The target was the plasmid maintenance system killer protein from the Parcubacteria group.

Target sequence: MREIRSAHFKRSYKKFAREIRVAFVKQMRFLLADMRHPSLRAKKYDETHGIWQARVTNNVRFYFTIEDDTYYLIEIEKHTD

Starting nanobody, numbered sequentially along the chain: QVQLQESGGGLVQAGGSLRLSCAASGISSSDQITAWYRQTPGKQRERIAIILDDDSTNYVDSVKGRFTISRDDAKNTMYLQMNSLIPEDTAVYYCNLRVVVGRYQYDFWGRGTQVTVSS

In silico complex, binder last:
């Protein structure tokens, strides 16, 4: 599996502290290896548009779509209670 | 409303070249990912070249070194330069534009242009 990051994702990503970015690198390794990894808690966020959500940390989520062998990363943001 | 118009397809002999163009209208966002896909009879449509919103590019192995994707943002036009064409490149070629808005991705497609490579 491969990853591609949108410019929007990259801009959102830069706003996070290094701690979160390090956590994202770890979570991205899990995603590329096996989307079912329990730490990801990956789920469909929008069935109609095929948008997935997964965890970076308890408070941070990222969003992506899947096409063939590629994850398209579209957003990373804080998850509010 | 976003609209895509492909041009430049046709019949060409093996070893020849074609340049495909994809003109876009109705675009107001800079967060665009553009790609070329192709579809041969009996197969699923495949992405063969992509240019990201940071201008980085990727190609499938079957076209690397022969095809070049490029973009002219001033003209809202994307190009596919196809060199050293072989009969296996015969397909309908589609232009695709992806726009990211927040946590959503939207895809727009052209109607396709036929490329036929004769031996």
């Amino acid at each position: 599996m491969r990853e591609i990051r949108s410019a929007h994702f990259k801009r959102s990503y830069k706003k996070f502290a290094r701690e979160i970015r390090v956590a994202f690198v770890k979570q991205m390794r899990f995603l590329l290896a096996d989307m079912r990894h329990p730490s990801l808690r990956a789920k469909k966020y929008d069935e109609t548009h095929g948008i997935w959500q997964a965890r970076v940390t308890n408070n941070v989520r990222f969003y992506f779509t899947i096409e063939d062998d590629t994850y398209y990363l579209i957003e990373i943001e804080k998850h509010t209670d | 409303q976003v609209q895509l118009q492909e041009s430049g397809g046709g019949l060409v002999q093996a070893g020849g070249s074609l340049r495909l163009s994809c003109a876009a209208s109705g675009i107001s966002s800079s967060d665009q990912i553009t790609a070329w896909y192709r579809q041969t009879p009996g197969k699923q449509r495949e992405r063969i070249a992509i240019i990201l919103d940071d201008d980085s590019t990727n190609y499938v192995d079957s076209v690397k070194g022969r095809f070049t994707i490029s973009r002219d943002d001033a003209k809202n036009t994307m190009y596919l330069q196809m060199n050293s064409l072989i009969p296996e490149d015969t397909a309908v070629y589609y232009c695709n534009l992806r726009v990211v808005v927040g946590r959503y991705q939207y895809d727009f497609w052209g109607r396709g242009t036929q490329v036929t490579v004769s031996s």

All structures and binding outcomes here were predicted by computation, and none should be taken as an experimental result.

The first variant changed two residues in the binder's CDR3, Arg98 to Pro and Gln105 to Val, and it underperformed the starting design in silico. Arg98 had formed a salt bridge with the target's Glu67 and rested against Tyr72, while Gln105 had hydrogen-bonded to Thr65 and touched Ile74. The variant could not be placed reliably on the target. Neither new side chain can make those polar bonds, and proline also constrains the backbone, so either mutation could have been responsible.

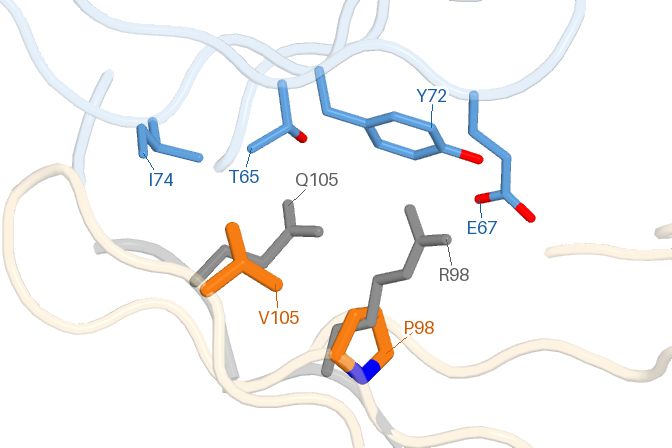
Arg98 to Pro and Gln105 to Val, overlaid on the earlier pose near the target's Thr65, Glu67, Tyr72 and Ile74, with old side chains in gray, new ones in orange and target residues in blue. The close-ups each come from a single predicted structure, whose polar contacts are dashed; only those that persist from model to model count as bonds in the text.

Next came Asp53 to His in CDR2, with Tyr104 to Leu in CDR3. This variant performed about level with the current lead, still the starting design. The binder shifted, and His53 traded the aspartate's contacts with the target's Ala7 for hydrogen bonds to Tyr72 and the Arg5 backbone. Leu104 kept no stable contact, whereas the tyrosine had lain against the target's Asp46 and Ile51. Gains and losses may have cancelled, and neither mutation was kept.

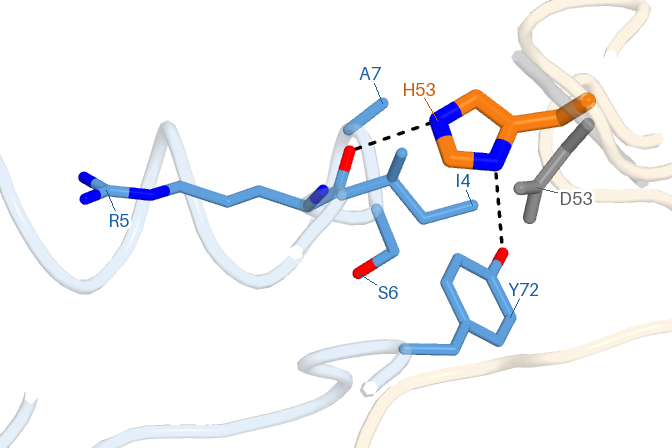
Asp53 to His near the target's Arg5, Ala7 and Tyr72, with the old binder overlaid on the new pose.

We then come back to the binder's CDR3, with Arg98 to Ala alone. In silico, it underperformed the current lead. Alanine has neither the charge to pair with the target's Glu67 nor the length to cover Tyr72, and no dependable binding pose emerged. Removing this arginine was therefore enough to hurt, even without a proline, which suggested that it helped anchor the binder.

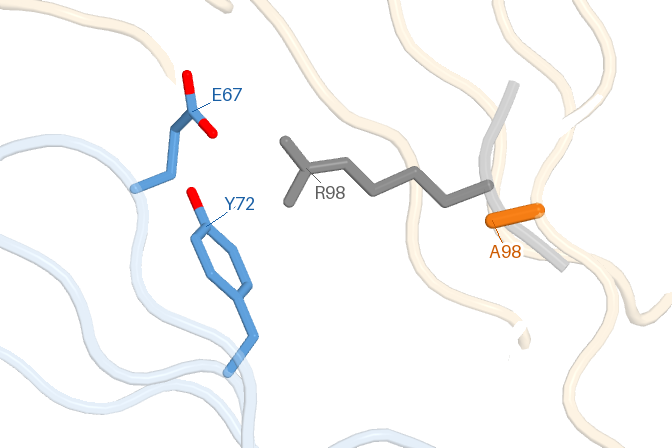
Arg98 to Ala, with the target's Glu67 and Tyr72.

Another variant combined Leu52 to Arg in CDR2 with Tyr106 to Phe in CDR3, and it underperformed in silico. The binder's Leu52 had sat against the target's Ile4, while Tyr106 only grazed His49. The model could not settle on a pose for the variant. Putting a charge against a hydrophobic isoleucine seemed the likelier problem, although the two mutations were not separated.

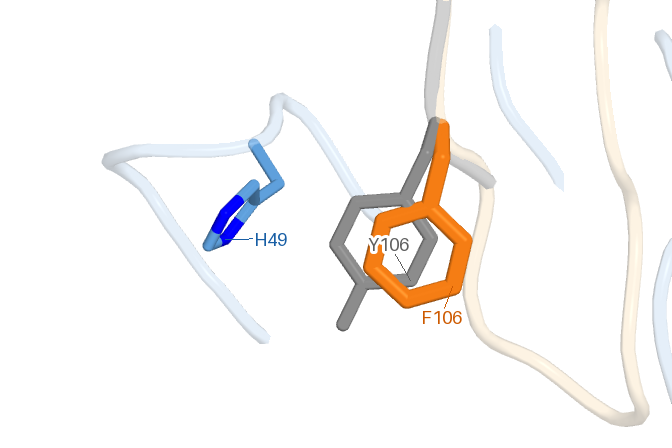
Tyr106 to Phe near the target's His49, with the variant overlaid on the earlier pose.

With Asn58 to Thr in CDR2 and Tyr106 to Asn in CDR3, computed performance was essentially unchanged. The binder moved, and position 58 exchanged its hydrogen bond to the target's Arg2 for contact with Asp68. Asn106 found no lasting partner, but the tyrosine had made little contact to begin with. Neither original side chain appeared essential, and the starting design remained the current lead.

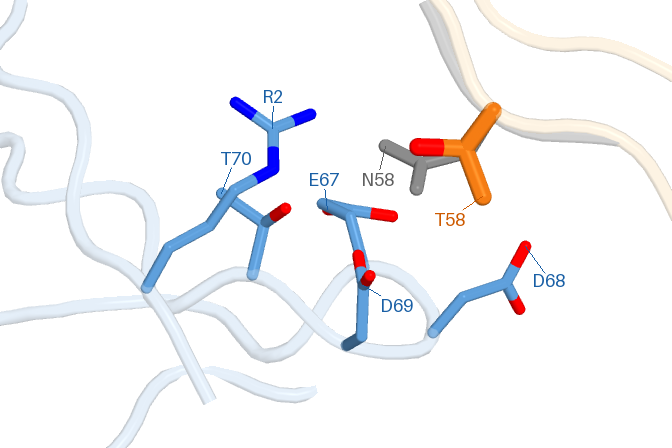
Asn58 to Thr near the target's Arg2 and Asp68, with the old binder overlaid on the new pose.

Val100 to Phe, a single mutation in CDR3, outperformed the current lead in silico and took its place. The valine had touched the target's Ser6, His8 and Ile74, and the phenylalanine kept Ser6 and Ile74. In CDR1, the binder's Asp31 gave up a salt bridge with Arg11 and hydrogen-bonded to the backbone of the target's helical Ala7 and His8. Asp31 had made the same switch in the previous variant without benefit, so a more plausible explanation was that the larger ring filled the space beside Ile74 better.

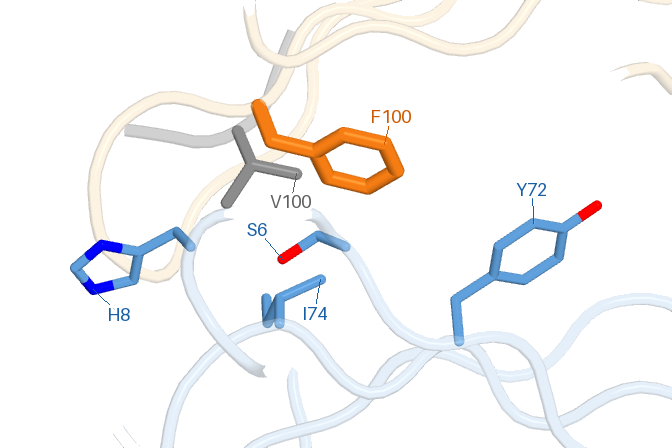
Val100 to Phe among the target's Ser6, His8, Tyr72 and Ile74.

On that background, CDR2 received Asp54 to Phe, and the variant underperformed in silico. The binder's aspartate had formed a salt bridge with the target's Lys10, whereas the phenylalanine made no consistent contact with the target. A charge pair had apparently been exchanged for a hydrophobic ring with nothing to rest on.

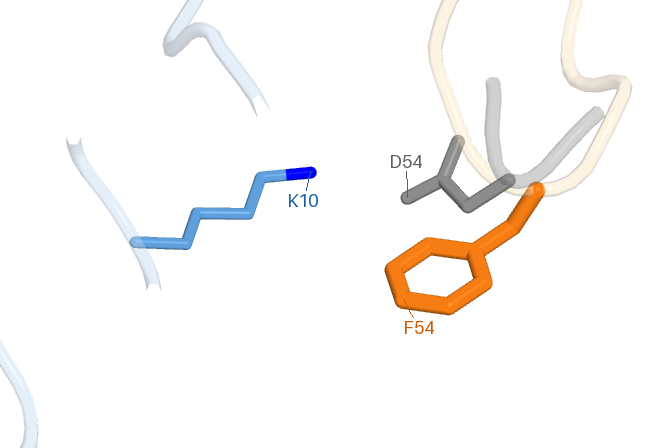
Asp54 to Phe, with the target's Lys10.

The next variant returned Phe100 to Val and changed Arg103 to Met, both in CDR3. It underperformed the current lead in silico. The binder's Arg103 had lain along the target's Tyr45, Tyr63 and Glu75, with a hydrogen bond to Tyr45 and a salt bridge to Glu77. Methionine kept the packing but lost both polar bonds, and Val100 no longer reached Ile74. The reversion undid an earlier gain, so the share due to methionine could not be judged here.

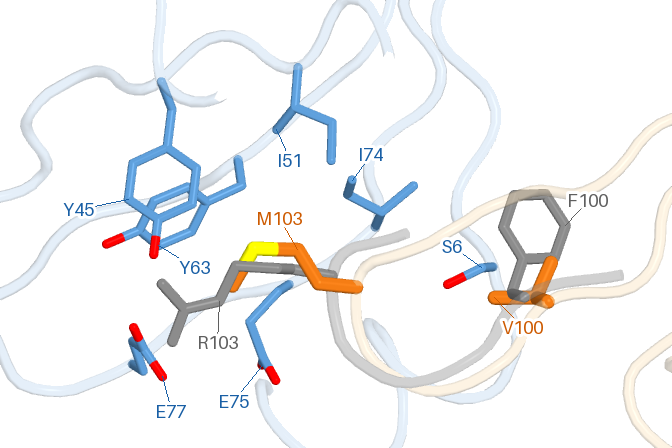
Phe100 to Val and Arg103 to Met near the target's Ser6, Tyr45, Tyr63, Ile74, Glu75 and Glu77.

Gly102 to Leu together with Arg103 to Ser, again in CDR3, underperformed in silico by a wide margin. The glycine had only brushed the target's His8 and Ile74, and the variant's position on the target was uncertain. Serine is too short to reproduce the arginine's packing and has no charge for Glu77. Leucine may also have crowded the loop or restricted a bend that glycine allowed.

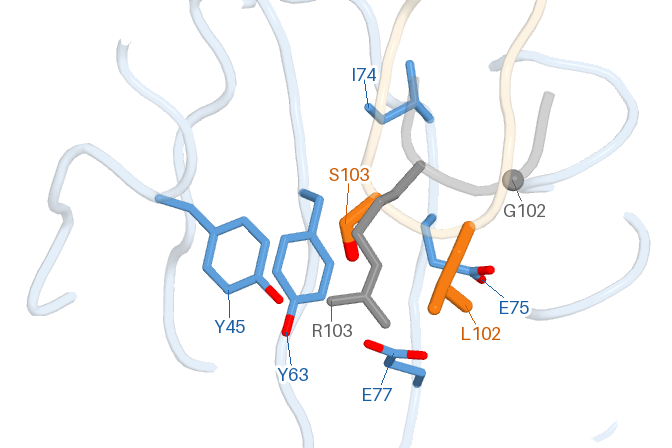
Gly102 to Leu and Arg103 to Ser near the target's Tyr45, Tyr63, Ile74, Glu75 and Glu77.

Now to CDR2, with Leu52 to Phe and Asn58 to Gln. This variant far outperformed the current lead in silico and was carried forward. In a shifted pose, Phe52 kept the leucine's contact with the target's Ile4 and extended to Glu67 and Thr70. Gln58, one carbon longer than asparagine, left Arg2 and hydrogen-bonded to Asp69, Thr70 and the Glu67 backbone.

The binder's Asp53 also gained a hydrogen bond to Tyr72, while its framework residue Tyr37 lost hold of Glu67. A broad ring on the target's strands and an amide reaching into the adjoining loop both made chemical sense, but the gain could only be credited to the pair.

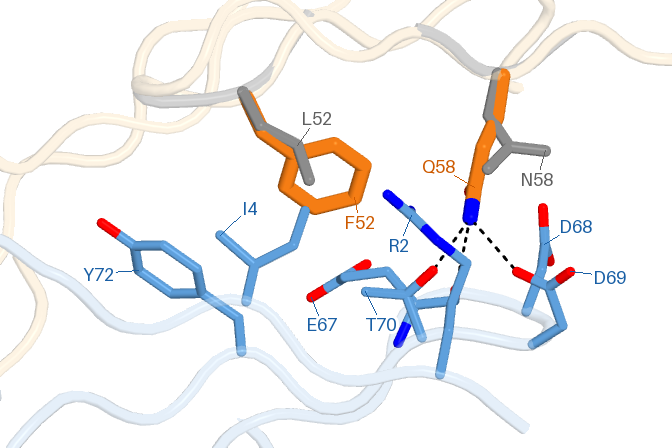
Leu52 to Phe and Asn58 to Gln near the target's Arg2, Ile4, Glu67, Asp69 and Thr70, with the old binder overlaid on the new pose.

From there, Ile33 to Val in CDR1 was paired with Arg103 to Ser in CDR3. In silico, the result underperformed heavily. The binder's Ile33 had by now come to rest on the target's Tyr72, and valine might have loosened that contact, but no trustworthy pose was available to show it. Both variants with serine at 103 had fared badly, which cast suspicion on the loss of the arginine.

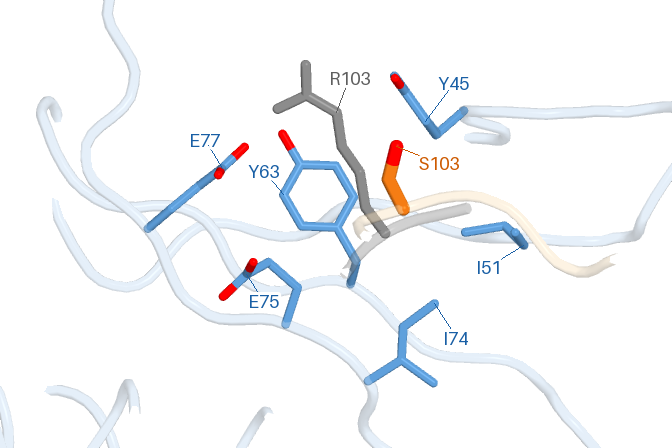
Arg103 to Ser near the target's Tyr45, Tyr63, Glu75 and Glu77, with the variant overlaid on the earlier pose.

What about Arg103 to Tyr on its own? That variant greatly underperformed the current lead in silico. The binder's new tyrosine lay against the same target residues as the arginine, namely Tyr45, Tyr63, Glu75 and Glu77. Yet the hydrogen bond to Tyr45 and the salt bridge to Glu77 were gone, so bulk alone did not seem to satisfy this site.

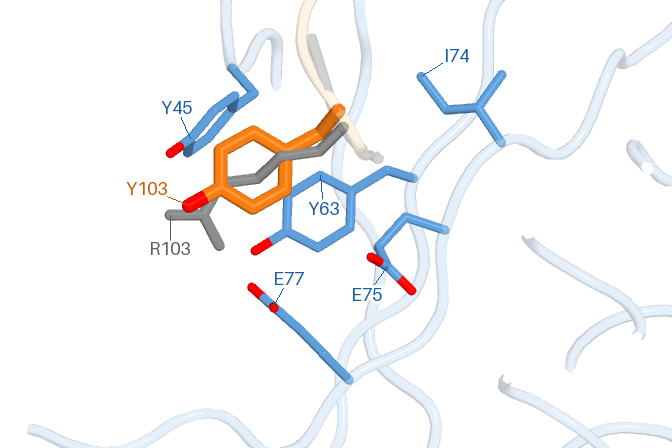
Arg103 to Tyr among the target's Tyr45, Tyr63, Glu75 and Glu77.

Arg103 to Met, this time with no other mutation, also underperformed sharply in silico. Methionine is long and flexible, and it preserved the packing against the target's two tyrosines and two glutamates. It lacks the positively charged, hydrogen-bonding tip of arginine, so the comparison pointed to that tip as the important feature.

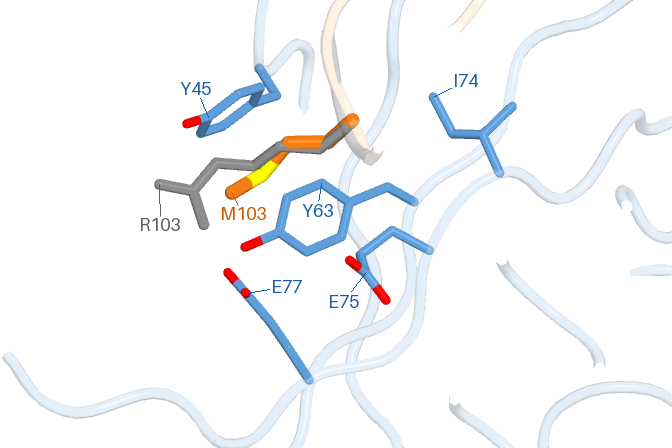
Arg103 to Met among the target's Tyr45, Tyr63, Glu75 and Glu77.

A variant carrying Gln58 to Glu in CDR2 and Arg103 to Ile in CDR3 underperformed severely in silico. Glu58 gained a salt bridge with the target's Arg2 and kept the bond to Thr70, but it lost those to Glu67 and Asp69 and brought a negative charge close to Asp68 and Asp69. Ile103 retained some packing and neither polar bond. Replacing Arg103 had already been costly by itself, so the effect of the glutamate remained uncertain.

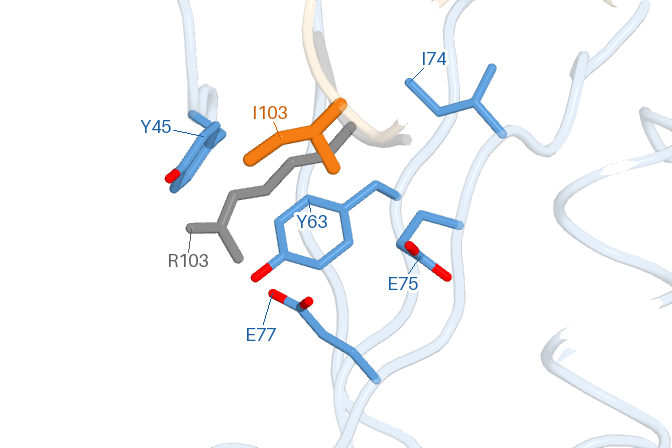
Arg103 to Ile near the target's Tyr45, Tyr63, Glu75 and Glu77.

The charge at the same CDR3 position was then reversed, Arg103 to Glu, and the variant far underperformed the current lead in silico. No convincing complex was predicted. In the lead's pose, the new carboxylate would have faced the target's Glu75 and Glu77, presumably turning an attraction into a repulsion.

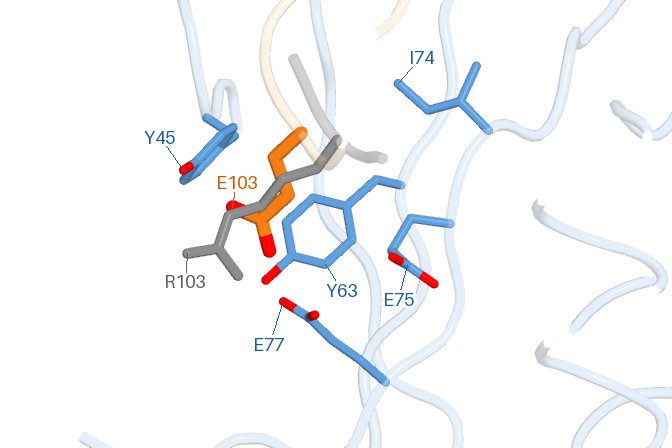
Arg103 to Glu near the target's Tyr45, Tyr63, Glu75 and Glu77, with the variant overlaid on the earlier pose.

Further along CDR3 came Gln105 to Ala and Asp107 to Glu. This variant outperformed the current lead in silico, and both mutations were kept. By this stage the binder's Gln105 no longer bonded to the target's Thr65 and simply leaned on His49, which alanine did too. Position 107 only skimmed His49 before and after, while the binder's Ile33 gained contact with Glu67. These small differences did not clearly explain the improvement, and neither mutation was tested alone.

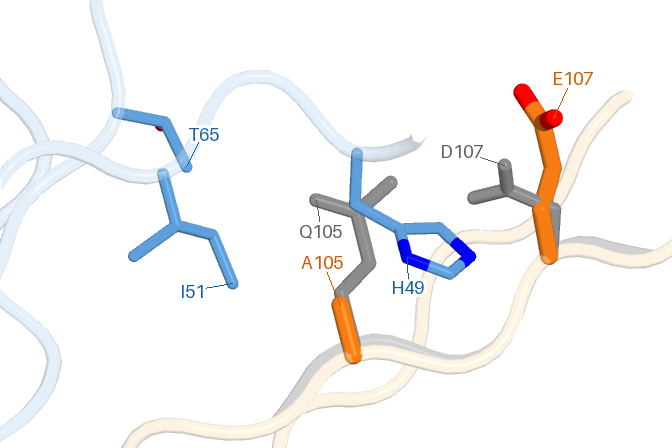
Gln105 to Ala and Asp107 to Glu near the target's His49, Ile51 and Thr65.

That variant was the best design overall. It carried Leu52 to Phe, Asn58 to Gln, Val100 to Phe, Gln105 to Ala and Asp107 to Glu, and it far outperformed the starting nanobody in silico, with a confidently predicted interface.

Its sequence was: QVQLQESGGGLVQAGGSLRLSCAASGISSSDQITAWYRQTPGKQRERIAIIFDDDSTQYVDSVKGRFTISRDDAKNTMYLQMNSLIPEDTAVYYCNLRVFVGRYAYEFWGRGTQVTVSS

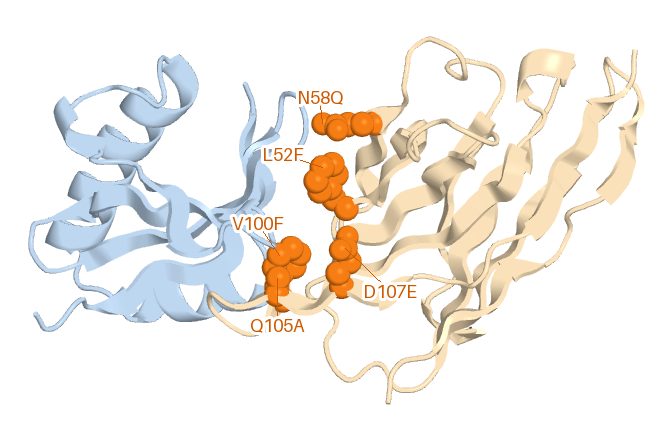
The whole final complex, with the target in pale blue, the binder in pale orange and the side chains that differ from the start as orange spheres.

So what did this target want from a binder? Above all, the predictions favored arginine at binder position 103, lying across the target's Tyr45, Tyr63 and Glu75 and pairing with Glu77. They also favored arginine at 98, opposite the target's Glu67, which the framework's Arg47 engaged as well in the final model.

On the target's strands, the predictions favored broad hydrophobic side chains. The binder's Phe100 ended up over Thr65, Tyr72 and Ile74, and its Phe52 over Ile4, Glu67, Thr70 and Tyr72. Phe52 came with a neutral glutamine at 58, which bonded to the target's loop around Asp69. At the edges, the binder's Asp31 held the backbone of Ala7 and His8, and a small alanine at 105 sufficed beside His49.

The clearest things to avoid, by these predictions, were a neutral or acidic replacement for Arg103, even one that packed well, and the loss of Arg98. Phenylalanine at 54, where it found no partner, was also disfavored. A positive charge at 52 and a negative charge at 58 looked unpromising too, although each was seen only alongside another mutation.